# Nanobody substitutions against a Streptomyces recombinase domain

The target is a resolvase/invertase-type recombinase catalytic domain-containing protein from Streptomyces.

Target sequence: MTAPPPLAYIYDRCVTSNPALLDLRLAACTEYLAEQGWHGAGRFVDFGDDALTKGPRPEFDAMLRAMREAAGRERVCLVYDWGRLSHDLDHRQKFTDAVLATGAWLTTVGGQTVRAGAVPDGRLTAGPVIV

Starting nanobody, numbered sequentially: QVQLQESGGGSVQAGGSLTLSCAASGYSLIVLEMGWFRQAPGKENEGVAAISIESGVTTYADSVKGRFTISRDNAKDTVYLRMNSLKPEDTAIYYCASESLDEPYETEEEYWGQGTQVTVSS

A model of the two together, with the target as the first chain:
């Protein structure tokens, strides 16, 4: 009767042509999800101009689609650090909010987490219509 | 421009130790991540160790885990690579690299040092 482990989605980006730093970060993410006992659900990496803060981020969008398709399971976006979303704080919040909107949560390999569940979910009741 | 200056390279016998340092300097720069890389003759550049400046998280190549330690000076833009139990296969030119934000242009830039030779003899 134990809930299944979270589905972990690794995201990274590489604006520069230095794949060795990317390789180290991806290895750290893979090690972290294994330490947590999570199920790997994919690795999504944006490259070059696609990886810029204002770039189109097609792999980030693909991750969001995969997370929405797995609704009903606990899902986590795993990044090496928050800069993998963006180093610009406003855009970082935009990417964070997009992940939270799927019902997933986020974490770094350092264990720093962001969850929507810490804020009460406000919505209209689905109970009887009061006329 | 950002400049990275490596130091501490040299020759040691197998089993010896060296500590490399890398000082970053430059105008209008935010250092985001720093790492050590190495290139042996005729081989591709290999990542050795990295540290995130934002989070302090460190990572290492499997070939150096338990022997090498990356660290940073809290008061300086300097990172270190402490290398213990050195082996002949650690012989390489070691490069410091950084990923840094150039704030005026909101671009991320990658910077490399000129390299420092490490030679480990049997």
């Amino acid at each position: 009767m134990t809930a299944p482990p979270p589905l972990a989605y690794i995201y990274d980006r590489c604006v520069t042509s230095n794949p060795a730093l990317l390789d180290l970060r991806l290895a750290a993410c893979t090690e972290y999800l294994a330490e947590q006992g999570w199920h790997g659900a994919g690795r999504f990496v944006d490259f070059g101009d696609d990886a810029l803060t204002k770039g189109p981020r097609p792999e980030f969008d693909a991750m969001l689609r995969a997370m929405r398709e797995a609704a009903g399971r606990e899902r986590v976006c795993l990044v090496y650090d928050w800069g993998r979303l963006s180093h610009d704080l406003d855009h970082r919040q935009k990417f964070t909010d997009a992940v939270l909107a799927t019902g997933a949560w986020l974490t770094t390999v350092g264990g720093q987490t962001v969850r929507a569940g810490a804020v009460p979910d406000g919505r209209l009741t689905a109970g009887p219509v009061i006329v | 421009q950002v400049q990275l200056q490596e130091s501490g390279g040299g020759s040691v016998q197998a089993g010896g130790s060296l500590t490399l340092s890398c000082a970053a300097s430059g105008y209008s720069l935010i250092v985001l991540e720093m790492g050590w890389f190495r290139q042996a003759p005729g081989k591709e550049n290999e990542g050795v160790a990295a540290i995130s400046i934002e989070s302090g998280v460190t990572t290492y190549a499997d070939s150096v885990k338990g022997r090498f330690t990356i660290s940073r000076d809290n008061a300086k833009d300097t990172v270190y690579l402490r290398m213990n139990s050195l082996k002949p296969e650690d012989t390489a030119i070691y490069y410091c690299a950084s990923e840094s934000l150039d704030e005026p242009y909101e671009t991320e830039e990658e910077y490399w040092g000129q390299g420092t030779q490490v030679t480990v003899s049997s």

Every structure and binding outcome here comes from computed models, and none is measured.

## Step 1: S55E/T59D/E109Q

Applied to the starting binder, S55E/T59D/E109Q is predicted to be highly detrimental to binding, and the complex cannot be modelled reliably. In CDR2, T59 originally rests against target L24, A28 and Y80, a largely nonpolar surface that probably suits aspartate poorly. S55E also adds an acid near target D81, while E109 in CDR3 only grazes target T16. Either new charge could be responsible.

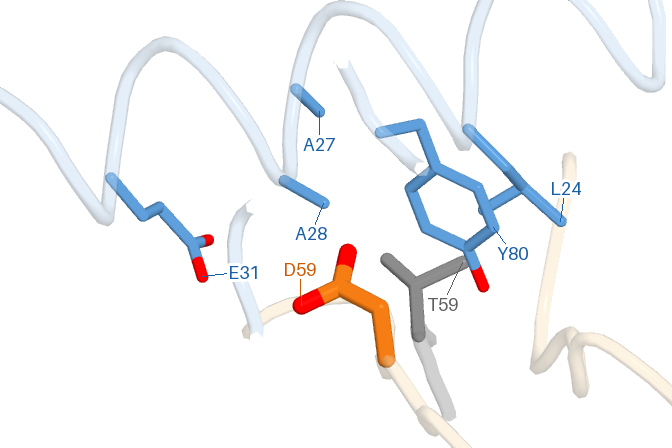
T59D near target L24, A28 and Y80, with the old side chain gray, the new one orange and target residues blue. The close-ups each come from a single predicted structure, whose polar contacts are dashed; the text follows the consensus of the predictions, so the two can differ.

## Step 2: E106G/E110V

Compared with the starting design, E106G/E110V is predicted to enhance affinity, and it becomes the current lead. CDR3 position 106 trades a salt bridge with target K54 for a backbone hydrogen bond to target A51. V110 still touches target N18 but loses glutamate's hydrogen bond there and its contact with target T16.

Meanwhile, binder E108 gains a backbone hydrogen bond to target D49 and packing against A51. Glycine's flexibility may let the loop settle closer, though the two substitutions cannot be separated.

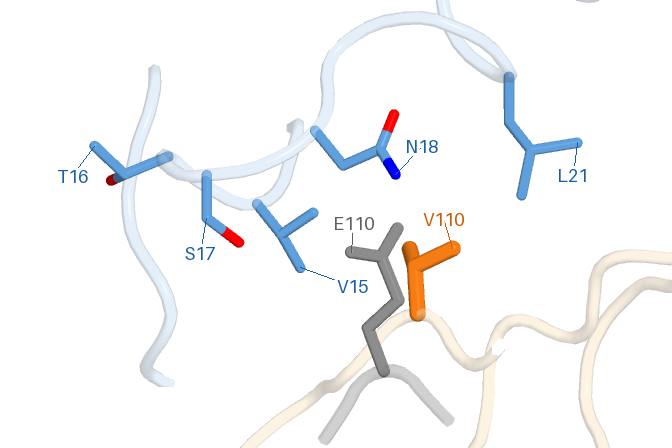
E110V beside target V15, T16, N18 and L21.

## Step 3: S52Y/T59W

For S52Y/T59W, the prediction is strongly unfavorable, with no dependable binding mode. In the current lead, CDR2's S52 touches target Y80 and hydrogen bonds to target D81, while T59 lies against target L24. Two large rings arriving together may crowd this patch, but neither can be blamed individually.

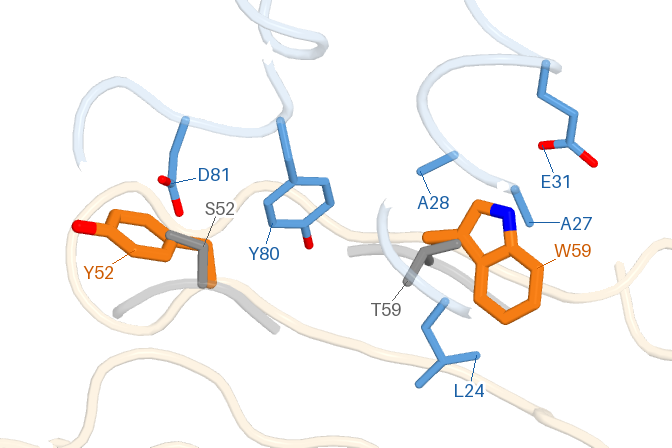
T59W and S52Y near target L24, A28, Y80 and D81.

## Step 4: S52Y/E108W

S52Y/E108W is predicted to be very harmful to binding, leaving the binder's placement uncertain. E108 ties CDR3 to the target through a salt bridge with R13, hydrogen bonds to D49 and H87, and packing on V15 and A51. Tryptophan cannot supply the salt bridge and needs much more room. That is a plausible cause, although S52Y is present too.

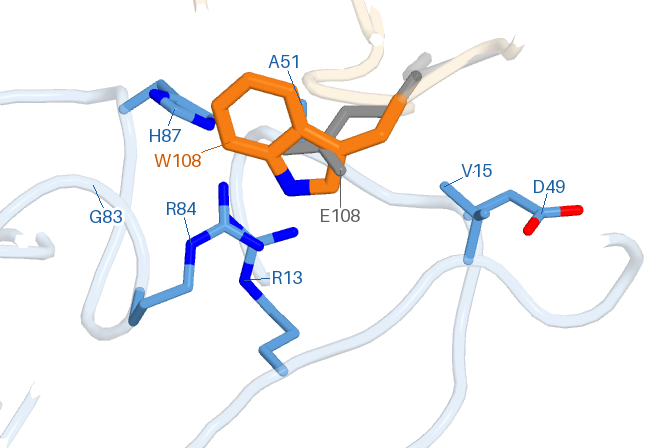
E108W laid onto the earlier pose, near target R13, V15, D49 and H87.

## Step 5: L32N/L101F

Relative to the current lead, L32N/L101F is predicted to reduce affinity. N32 in CDR1 keeps leucine's contact with target H87 and adds a hydrogen bond. F101 in CDR3 also reaches H87, where leucine only brushed target A51.

However, the backbone hydrogen bonds from binder G106 and E108 to target A51 and D49 disappear. The local gains seem to come at the cost of how CDR3 sits.

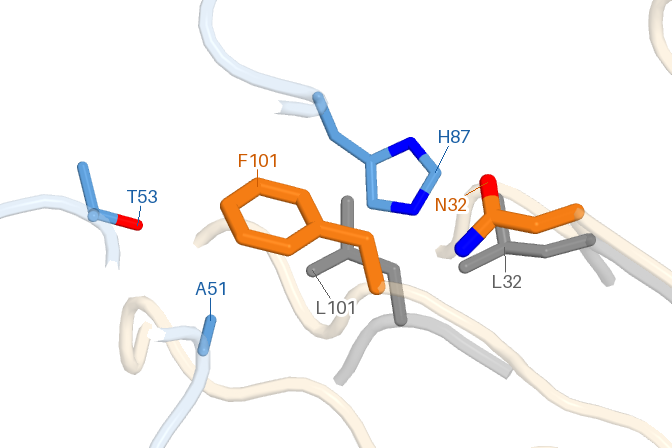
L101F and L32N near target A51, T53 and H87.

## Step 6: I30R/S52Y/T59S

I30R/S52Y/T59S comes out strongly unfavorable in the prediction, without a convincing complex. I30 in CDR1 has no consistent target contact to lose. T59S removes a methyl group beside target L24, and S52Y replaces the serine bonded to target D81. Lost packing at 59 could matter, but the substitutions are confounded.

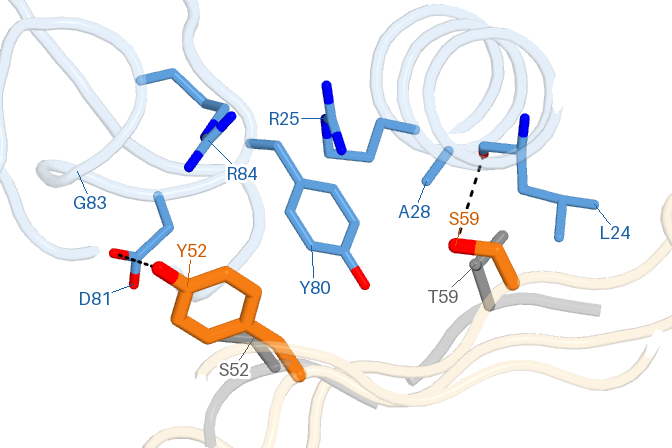
S52Y and T59S near target L24, R25, Y80 and D81.

## Step 7: E99I/L101Q

Applied to the current lead, E99I/L101Q is predicted to be severely detrimental, and no trustworthy pose emerges. E99 in CDR3 forms salt bridges with target R25 and R84, whereas L101 hardly reaches the target. Isoleucine would leave those arginines without this partner, which seems the likelier problem, though L101 may also support the loop.

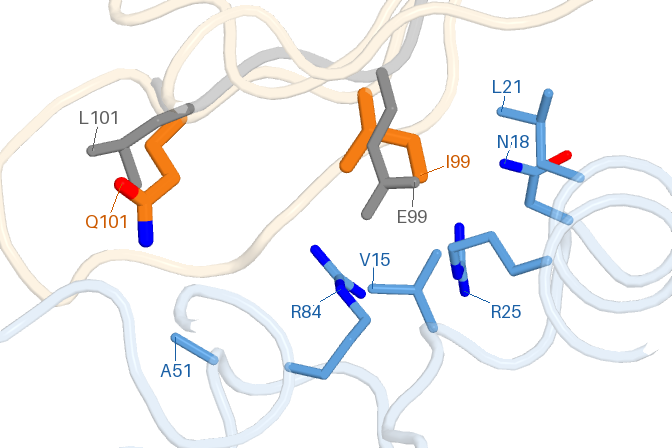
E99I and L101Q near target L21, R25, A51 and R84.

## Step 8: S52Y/V57L/E109N

S52Y/V57L/E109N is predicted to improve affinity and takes over as the current lead. Y52 gives up serine's hydrogen bond to target D81, forms one to target R25, and lies against R25, Y80 and R84. An aromatic ring suits both the neighboring tyrosine and the flat ends of arginines.

L57 keeps its packing on target Y80 but loses valine's backbone hydrogen bond there and its contact with target V109. Nearby binder residues compensate: T58 bonds to Y80 through the backbone, and S55 bonds to D81. Binder E54 also no longer sits close to the like-charged D81. N109 makes no lasting contact.

S52Y appears in three earlier failures, so its effect evidently depends on its companions. Here both T59 and E108 are intact.

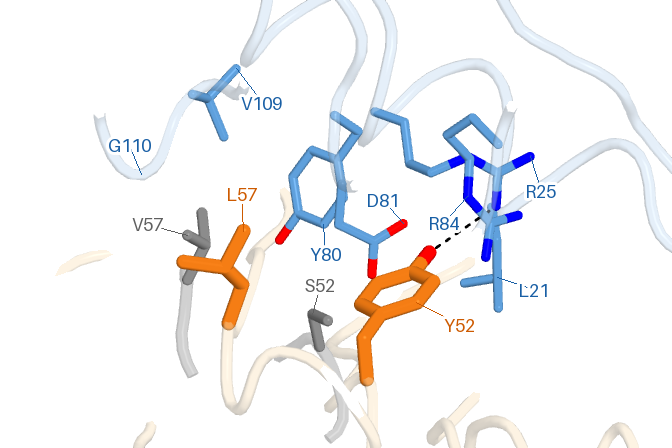
S52Y and V57L near target R25, Y80, D81, R84 and V109.

## Step 9: Y52H/E99D/T107V

The modelled effect of Y52H/E99D/T107V is strongly unfavorable. H52 touches target Y80 and hydrogen bonds to D81, but loses tyrosine's contacts with R25 and R84. Binder T58 also loses its bond to Y80.

Position 99, which in this lead touches target V15 without a salt bridge, shifts to target L21, and V107 drops threonine's contact with target D50. The smaller ring's failure to reach the arginines may explain part of the decline.

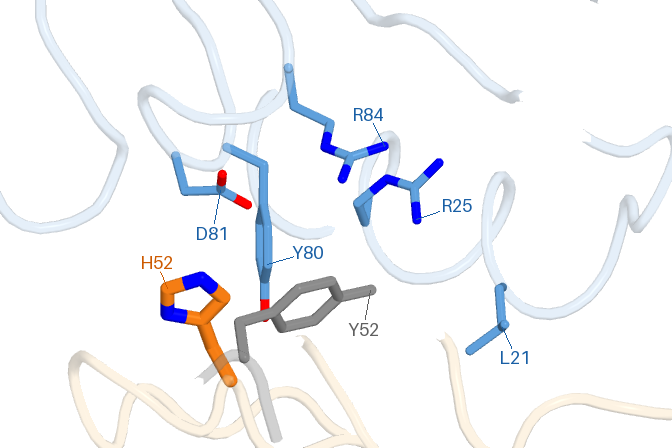
Y52H near target R25, Y80, D81 and R84.

## Step 10: A50G/T59K

A50G/T59K is predicted to be very damaging to binding, with no well-defined complex. A50G removes the CDR2 methyl group that meets target L21, and T59K puts a long, charged side chain against target L24 and Y80. Both probably weaken nonpolar packing. Acidic, aromatic, smaller and basic replacements for T59 have now all fared badly, though always alongside other substitutions.

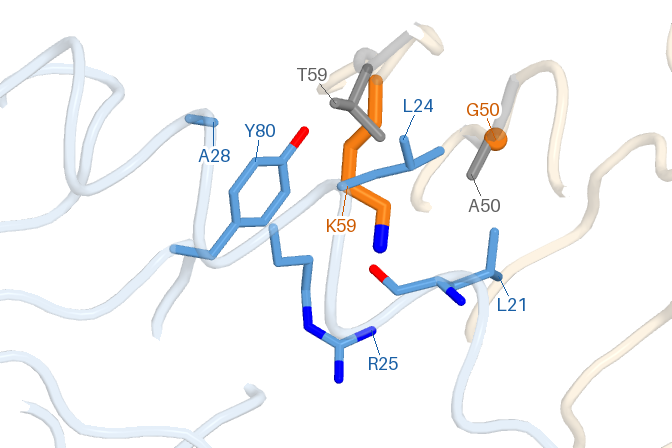
T59K and A50G laid onto the earlier pose, near target L21, L24 and Y80.

## Step 11: T58R/V110F

Compared with the current lead, T58R/V110F is predicted to raise affinity, and both substitutions are carried forward. V110 only skims target V15, S17 and N18, whereas F110 packs against target T16 and L21. Framework residue N45 gains a hydrogen bond to target N18, and binder E99 regains its salt bridge with R84.

R58 loses the backbone bond to target Y80, and binder F37 loses contact with L21. Phenylalanine filling space beside L21 is thus the more plausible source of the gain, though it is not tested alone.

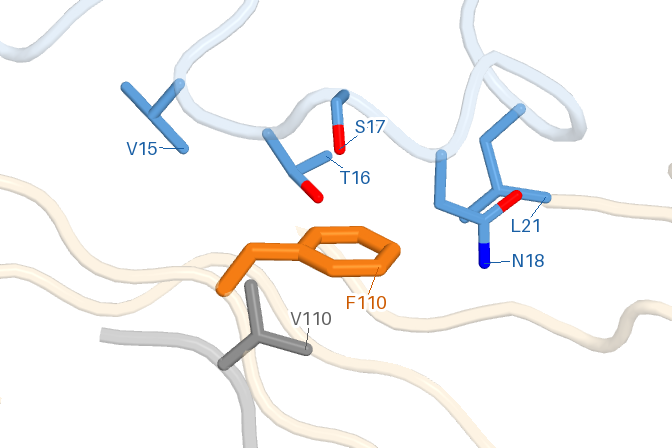
V110F beside target T16, N18 and L21.

## Step 12: T107K/N109D

T107K/N109D has essentially no predicted effect, so the current lead stays. K107 just reaches target D49, where threonine had no stable contact, and D109 grazes target V15 as asparagine did. Binder N45 loses its bond to target N18. Both substituted positions appear peripheral enough to tolerate these charges.

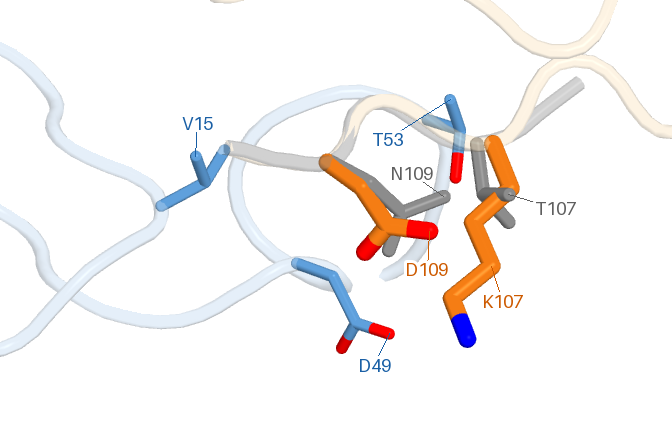
T107K and N109D near target V15, D49 and T53.

## Step 13: G35I/S55F/E99D

In this binder, G35I/S55F/E99D is predicted to be highly detrimental, and the model finds no reliable arrangement. S55F removes the hydroxyl that suits target D81. G35I adds bulk at a CDR1 position close to target L21, and E99D shortens the acid paired with target R84. Any of the three could be enough.

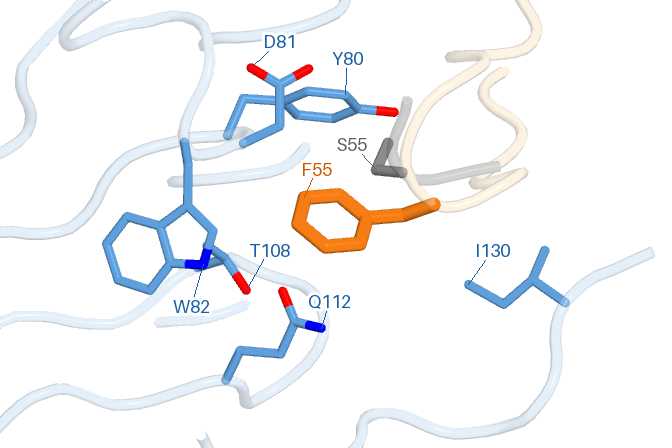
S55F near target Y80, D81 and W82.

## Step 14: L32P/L57T/T107K

L32P/L57T/T107K is predicted to cut affinity sharply relative to the current lead, leaving the pose unresolved. L32 packs against target H87 and L57 against target Y80. Proline may distort CDR1, while threonine offers Y80 less nonpolar surface. T107K is tolerated in step 12, so suspicion falls mainly on the leucine replacements.

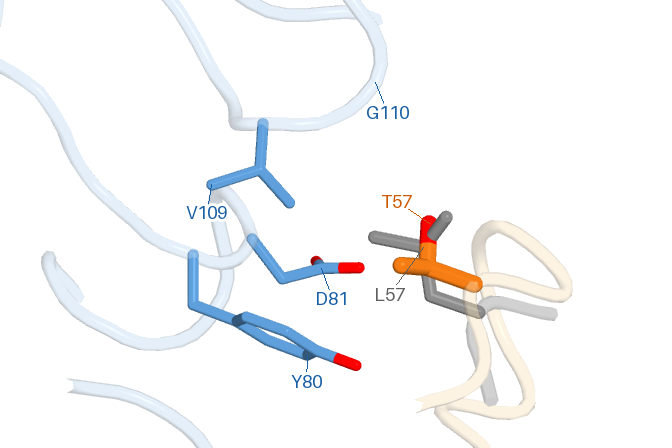
L57T near target Y80, D81 and V109.

## Step 15: Y52M/R58E/E108R

Y52M/R58E/E108R is strongly unfavorable in the model, which cannot place the binder with confidence. Methionine lacks the ring and hydroxyl that Y52 presents to target R25 and Y80. E108R turns a salt bridge with target R13 into a likely repulsion. R58 has only marginal contact with Y80, making the other two substitutions the likelier causes.

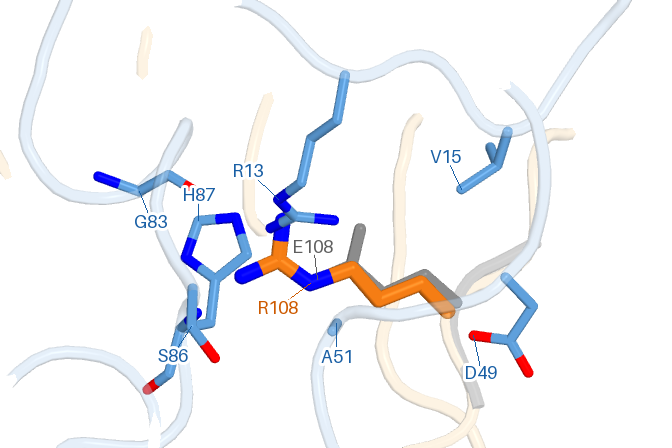
E108R laid onto the earlier pose, near target R13, D49, A51 and H87.

## Step 16: G35K/L101A

G35K/L101A is predicted to be severely detrimental to binding, with no credible docked structure. G35 barely meets target L21 and L101 has no persistent contact, so lost contacts do not explain the result. Lysine may crowd L21 or repel nearby target R25, and alanine may give CDR3 less internal support.

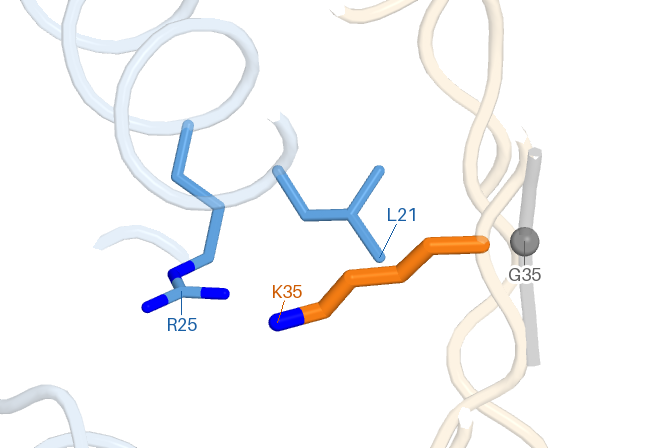
G35K laid onto the earlier pose, near target L21 and R25.

## The best design and what this target wants

The best design comes from step 11 and carries S52Y/V57L/T58R/E106G/E109N/E110F relative to the start. Its interface is modelled with confidence, and its predicted binding is far better than the starting nanobody's.

Final sequence: QVQLQESGGGSVQAGGSLTLSCAASGYSLIVLEMGWFRQAPGKENEGVAAIYIESGLRTYADSVKGRFTISRDNAKDTVYLRMNSLKPEDTAIYYCASESLDEPYGTENFYWGQGTQVTVSS

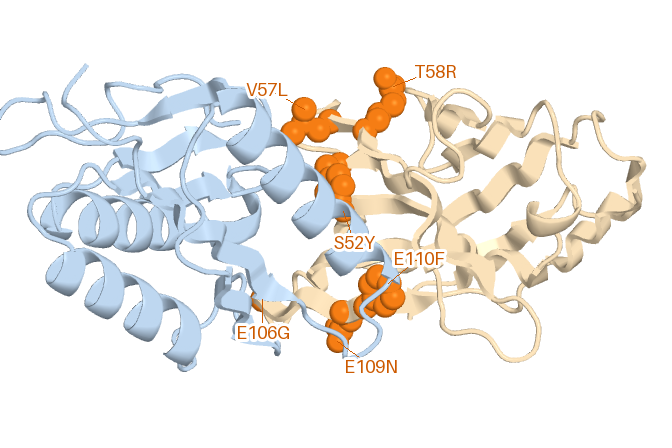
The final complex, with the target pale blue, the binder pale orange and side chains that differ from the start as orange spheres.

The predictions favor a CDR2 fitted around target Y80. That means tyrosine at 52 reaching target R25, leucine at 57, a compact threonine at 59 against target L24, and a small hydrogen bond donor at 55 for target D81. Elsewhere, they favor phenylalanine at 110 against target T16 and L21, leucine at 32 against target H87, and glycine at 106.

They also favor keeping the glutamates that face target arginines: binder E33 with R25, E54 with R92, E99 with R84 and E108 with R13. Binder K65 supplies the opposite pairing with target E31. Positions 107 and 109 look more permissive.

The changes to avoid are bulk at 35, replacing T59 or L101, shortening or removing the acids at 99 and 108, and adding contacts at the expense of CDR3's fit. Because every substitution is tested in combination, each of these preferences is an inference.